# A minibinder against a dipteran bis(5'-nucleosyl)-tetraphosphatase

The target is bis(5'-nucleosyl)-tetraphosphatase [asymmetrical] from Diptera.

Target sequence: MKKAAGFVLFRRLCGQIEYLLLKASYGDFHWSSPKGHVDPGEDDFTTALRETKEEAGYEEKDLIIHRDTPLTLNYQVKGKPKIVIYWLAELRDPNQEPILSEEHTALKWLTKEAAKECVGFKDNQDMIDKFHEMILAKDKK

Starting minibinder sequence: SRSIAEEERQVAGLDRRIARLDRIIARLERRLAILEAQGLGGSPAAIRLRRRLKAVRHRARRLLTMSDMTSLIIEHRKANQ

Predicted starting complex, target first:
Amino acid sequence: MKKAAGFVLFRRLCGQIEYLLLKASYGDFHWSSPKGHVDPGEDDFTTALRETKEEAGYEEKDLIIHRDTPLTLNYQVKGKPKIVIYWLAELRDPNQEPILSEEHTALKWLTKEAAKECVGFKDNQDMIDKFHEMILAKDKK
Amino acid sequence: SRSIAEEERQVAGLDRRIARLDRIIARLERRLAILEAQGLGGSPAAIRLRRRLKAVRHRARRLLTMSDMTSLIIEHRKANQ
Repeated sequence: MKKAAGFVLFRRLCGQIEYLLLKASYGDFHWSSPKGHVDPGEDDFTTALRETKEEAGYEEKDLIIHRDTPLTLNYQVKGKPKIVIYWLAELRDPNQEPILSEEHTALKWLTKEAAKECVGFKDNQDMIDKFHEMILAKDKK
Repeated sequence: SRSIAEEERQVAGLDRRIARLDRIIARLERRLAILEAQGLGGSPAAIRLRRRLKAVRHRARRLLTMSDMTSLIIEHRKANQ
């Protein structure tokens, strides 16, 4: 079973929670959070860090990572099961710009509802809602 | 934008390229395993094989992501016709 890992990255800017989405340079140019496939012998969390650095230029030190937040998406591609695990991560400096790889042509920082509209897939929309509720719950503590 | 048939052809092309890279990966893994079994896991040859494996695996991951996401978009478009 092939699996991928990534971070749902957010920032706090001007009183708003905004999510980072990257536009793929291929296919129908879809928008998603940074993620990628797990290499043999690499754990999921290490994969999420590697892919975030490759795709957005952020290193572990640039992020506040919430290890207690894993969410798994289960879906099928061509009848084969796929798993993507995501953690929630906050950009420490909200003004630190991403550095995109060749695989992405654009980026957006979007509030929750705009981010949901942008990703399009129902399970990704539900995931954004769940992570947003986790952020709000943590802020109440 | 491209028709569903054009996108299906693109996925087929990506999948053929992925299969070729997977065969290369398997060959490199076998060569590395032989060196490691001989106690030569720290040798220059083993170091070169690990670097090449990293590069080929990186390319294969990118193509697999492209194929998977395009396939999901095709399925979504078919469901909404």

All structures here are computer models, and every effect on binding is predicted from them rather than measured.

## Helix 2 along the target's strands

With L64N, in helix 2, the binder is predicted to hold the target less avidly than the starting design does. The leucine lies against target K2 and H37, whereas the asparagine cannot be placed reliably. Presumably a small polar amide is a poor substitute for that nonpolar surface.

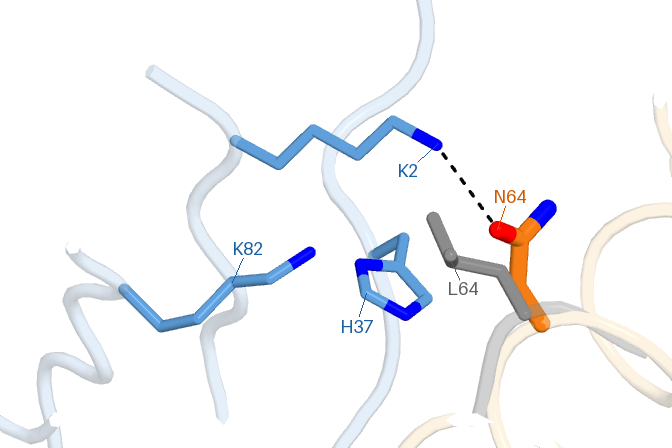
L64N, with the old side chain in gray, the new one in orange, and target K2, H37 and K82 in blue. In every panel, a dashed line is a polar contact in that particular model; only those that persist from model to model count as bonds in the text.

R61N, placed in the starting design, seems favorable to predicted binding. The arginine leans on target H37, D39 and R50 and forms salt bridges with D39, E51 and E54, but brings its charge close to that of R50. Asparagine stays against target H37 and hydrogen-bonds to D39 and the V38 backbone. A snug neutral fit is apparently worth more here than the salt bridges.

Other contacts shift too: binder R2 and E7 gain contacts with target F29 and D28, respectively, while binder S67 lets go of target K78 and binder L72 of target F121. This variant becomes the current lead.

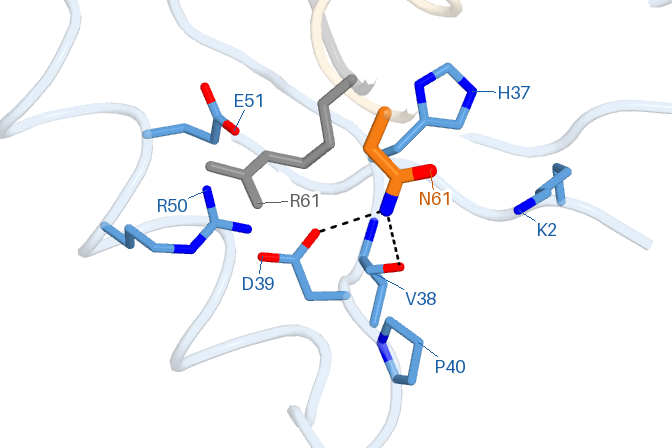
R61N among target H37, V38, D39, R50 and E51.

What N61D does to computed binding is weaken it. Aspartate stays against target H37 and finds a salt bridge to K2, but loses the hydrogen bonds to V38 and D39. It has asparagine's shape without the donor NH2 group, and its negative charge beside target D39 probably adds to the cost.

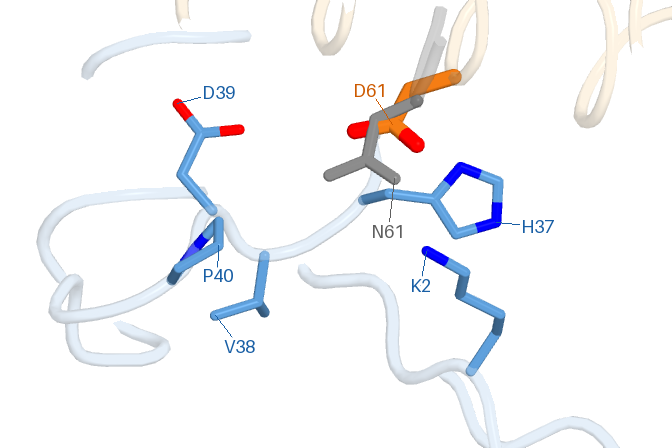
N61D beside target K2, H37, V38 and D39.

Grafting L72P onto the current lead greatly loosens its modelled grip. The leucine nestles against Y75 and V77 on a target strand, while the proline's position is uncertain. Proline lacks the backbone NH that a helix needs, so it may distort helix 2 as well as remove hydrophobic packing.

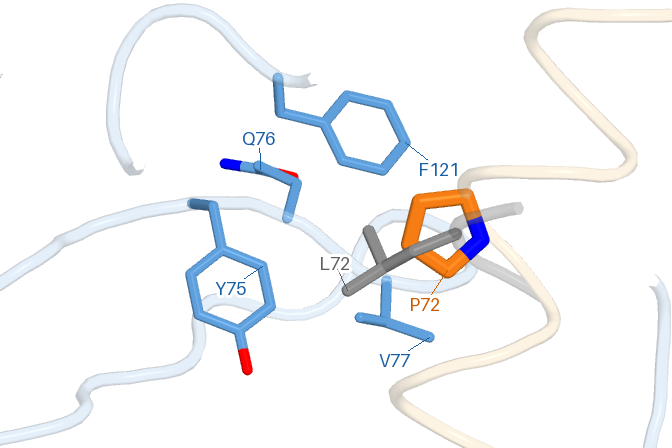
L72P with target Y75, Q76, V77 and F121.

## Helix 1 and the target loop around G27

For Q10R, the predicted verdict is unfavorable. The glutamine, in helix 1, hydrogen-bonds to the backbone of target G27, which arginine merely grazes. Binder R2 and E7 also lose contacts with this loop, suggesting that the longer, charged side chain unsettles its neighbors.

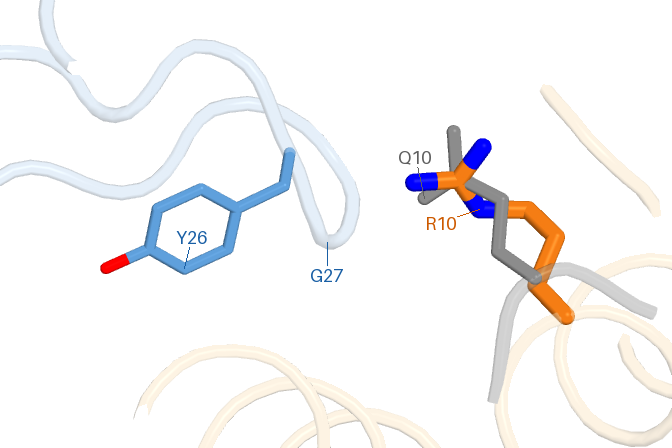
Q10R next to target Y26 and G27.

In the E7Y variant, the computed association is far weaker than in the current lead. Tyrosine still rests on target G27 and D28 and removes an acid from beside D28, but the hydrogen bond to the D28 backbone goes. So do the bonds from binder R2 and Q10 to target G27, and the contact of R2 with target F29. The rigid ring may be too bulky for the loop to sit close.

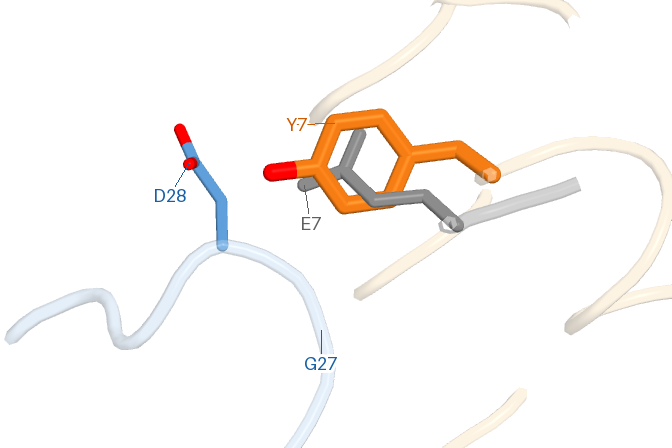
E7Y against target G27 and D28.

With Q10S, the binder is expected to bind less avidly. Serine is probably too short to reach the target G27 backbone, and it makes no lasting contact. Binder E7 also loses its hydrogen bond to target D28, and binder R77 its salt bridge to the same residue. Both a longer and a shorter replacement thus point to glutamine's reach as what matters.

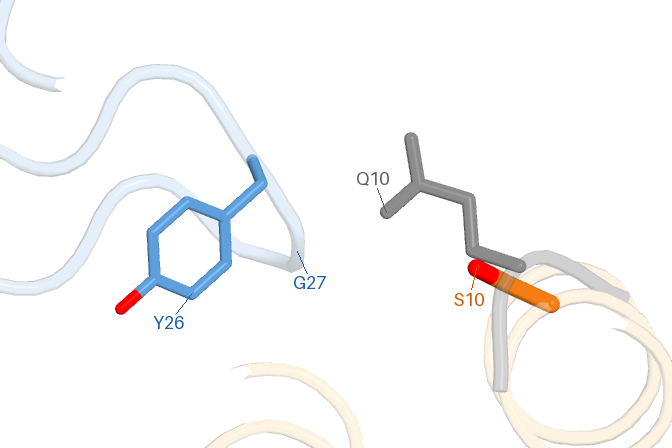
Q10S next to target Y26 and G27.

## The C-terminal half of helix 2

M66D, placed in the current lead, appears unfavorable to modelled binding. Both side chains touch target Y26, but a carboxylate is likely a poorer partner for an aromatic ring than methionine's pliable, nonpolar chain. Binder M69 picks up target F121, while binder R2 and E7 again lose contacts with the target's G27 loop.

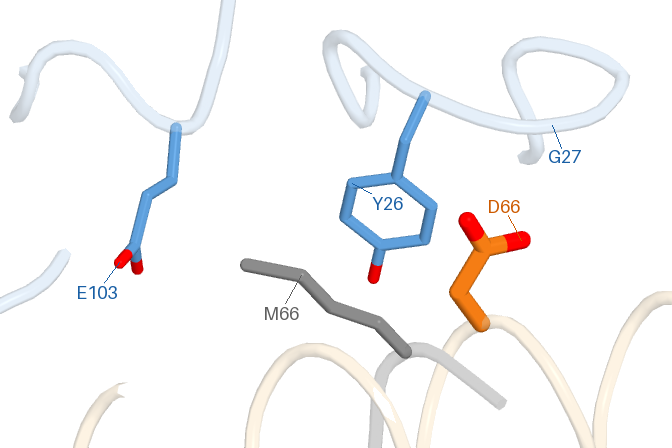
M66D with target Y26, G27 and E103.

The predicted effect of S71D is to weaken binding. Serine only brushes target V77 and K78, whereas aspartate presses against both and forms a salt bridge with K78. The contacts do not explain the loss, a reminder that a new ion pair is no guarantee of a gain.

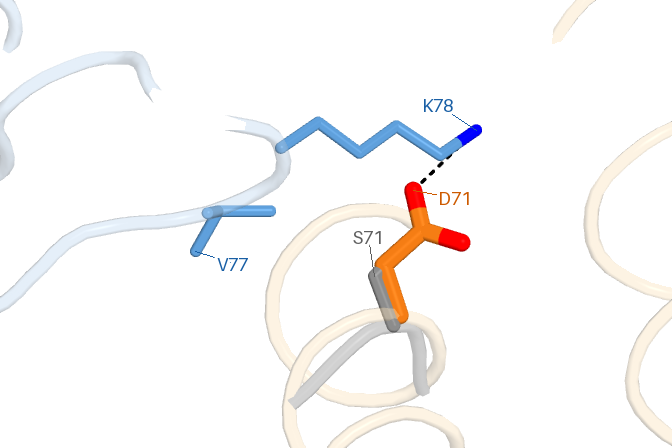
S71D beside target V77 and K78.

Putting H76I into the current lead loosens its computed hold on the target. Histidine and isoleucine both lie against target F121, so the contacts leave the cause open. A flat ring may simply meet the phenylalanine better than a branched chain does.

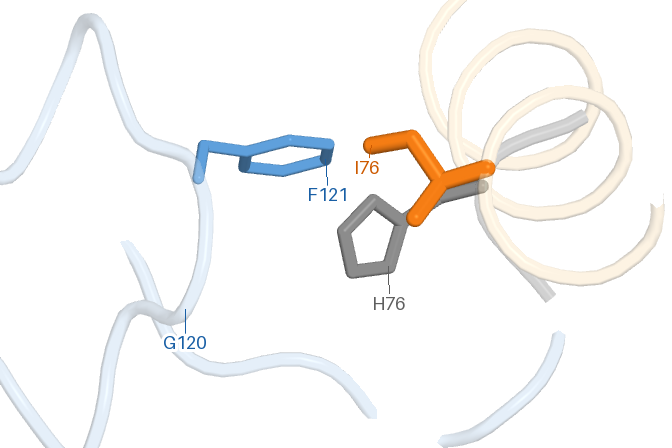
H76I with target G120 and F121.

## The target loops at P40 and D28

For R57N, in helix 2, the predicted verdict is favorable. Arginine and asparagine both rest on target P40, and no change in contacts accounts for the gain. Possibly a short side chain makes the same contact while giving up less freedom of movement. The current lead now carries R57N/R61N.

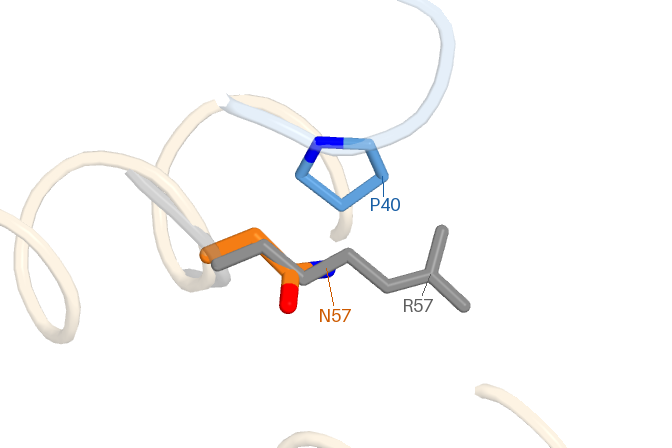
R57N against target P40.

In the E7M variant, modelled binding is stronger than in the current lead. Methionine keeps the packing against target G27 and D28, giving up the backbone hydrogen bond but also the like-charge pairing with D28. Tyrosine did the same, so removing the charge is not enough. The likely difference is that slender, flexible methionine leaves the loop contacts of binder R2 and Q10 intact. The mutation is kept, making the current lead E7M/R57N/R61N.

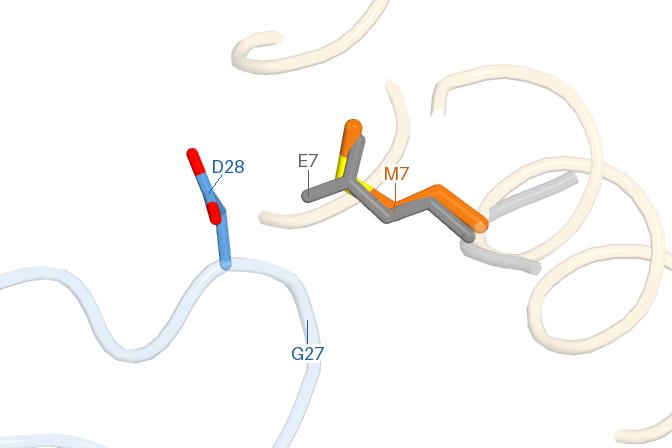
E7M against target G27 and D28.

## Around target H37 and Y26

With N61D in this newer background, the binder is predicted to bind far less avidly. As before, aspartate trades the hydrogen bonds to target V38 and D39 for a salt bridge to K2 and sits near the charge of D39. This time binder N57 also leaves target P40 and binder H58 leaves target D39, although binder R62 gains packing with target E103. That wider retreat from the loop may explain the larger penalty.

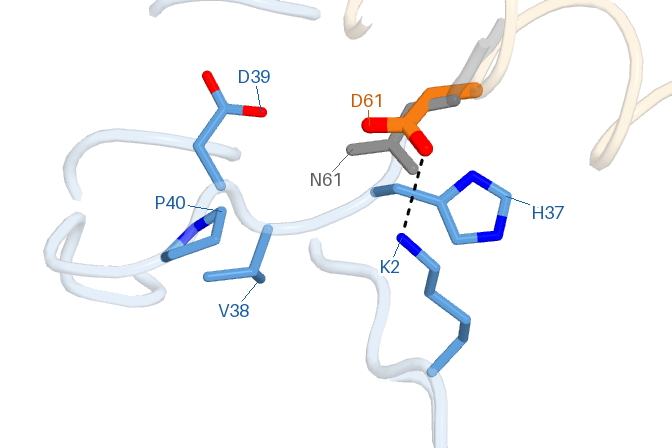
N61D with target K2, H37, V38, D39 and P40.

L14F, in helix 1, seems of little consequence for predicted binding. The leucine has no persistent contact with the target, and phenylalanine only skims target Y26, presumably too lightly to matter. The current lead keeps its leucine.

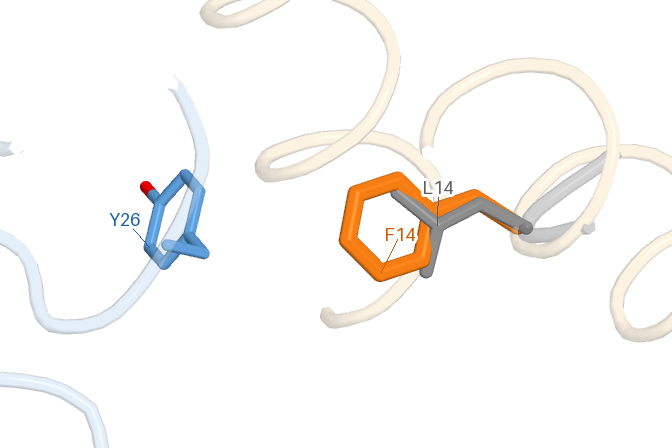
L14F near target Y26.

What N61S does to modelled binding is weaken it. Serine retains a hydrogen bond to target D39 but loses the one to the V38 backbone, along with the packing against H37. Binder H58 also loses its packing on target D39, while binder R62 settles against target E103. Serine looks too small to span the site.

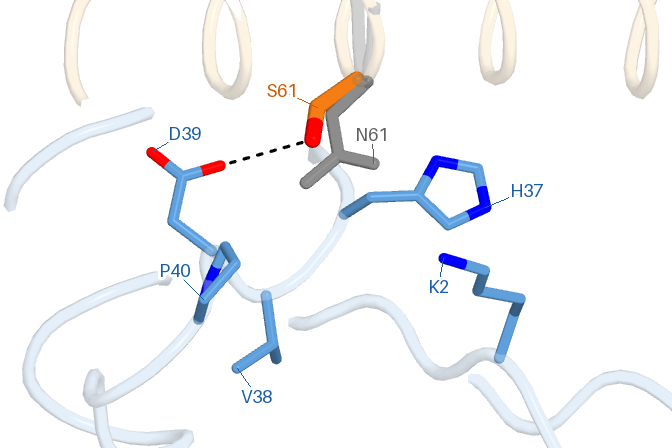
N61S beside target H37, V38 and D39.

Grafting N61Q onto the current lead sharply loosens its predicted grip. Glutamine still touches target H37 but makes neither hydrogen bond, to V38 or to D39. It carries the same amide as asparagine, so the extra methylene probably pushes that group out of register with its partners.

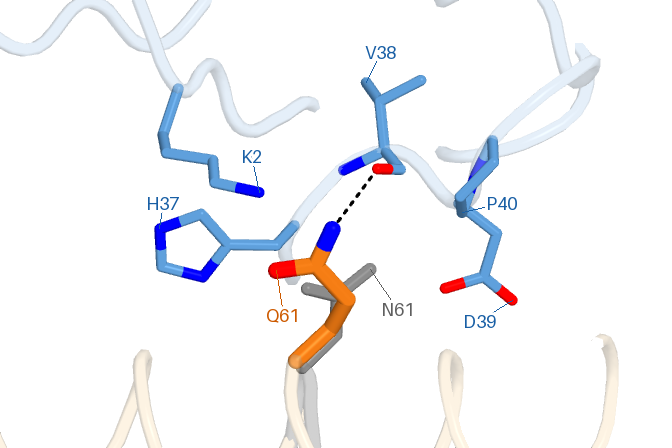
N61Q beside target H37, V38 and D39.

## The whole interface

The best design overall is E7M/R57N/R61N. It is predicted to bind far better than the starting design, and its interface is modelled with confidence.

Final sequence: SRSIAEMERQVAGLDRRIARLDRIIARLERRLAILEAQGLGGSPAAIRLRRRLKAVNHRANRLLTMSDMTSLIIEHRKANQ

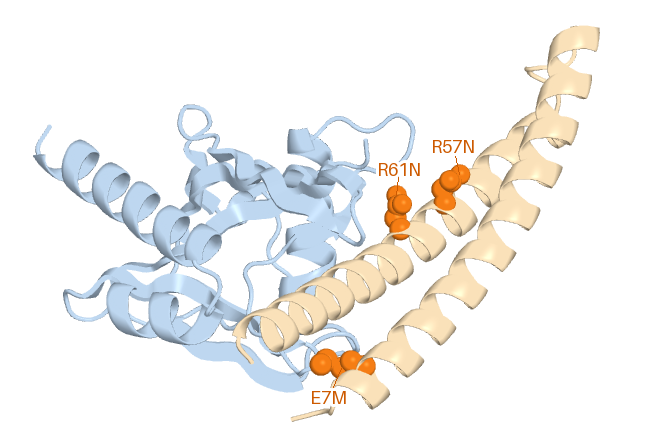
The final complex, with the target in pale blue, the binder in pale orange, and the side chains changed by E7M/R57N/R61N as orange spheres.

At the target's H37 to P40 stretch, the predictions favor compact, neutral amides. Binder position 61 needs the reach of asparagine, which touches target H37 while bonding to V38 and D39; arginine, aspartate, serine and glutamine all fare worse. Asparagine is also preferred to arginine at binder position 57. Nearby, binder R62 pairs with target E51, E54, E55 and E103, and binder T65 and D68 hydrogen-bond to target H37, though no variant tests these positions.

At the target's G27 loop, the predictions favor glutamine at binder position 10 and a flexible, uncharged methionine at position 7, a combination that keeps binder R2 in touch with the loop. Along helix 2, they favor retaining the binder's packing residues: L64 against target K2 and H37, M66 against target Y26, L72 against target Y75 and V77, and H76 against target F121.

The models argue against tyrosine at binder position 7, asparagine at 64, proline at 72, and aspartate at 61, 66 or 71, even where it adds a salt bridge. Above all, they favor side chains sized to preserve packing and the hydrogen bonds to the backbone of target G27 and V38.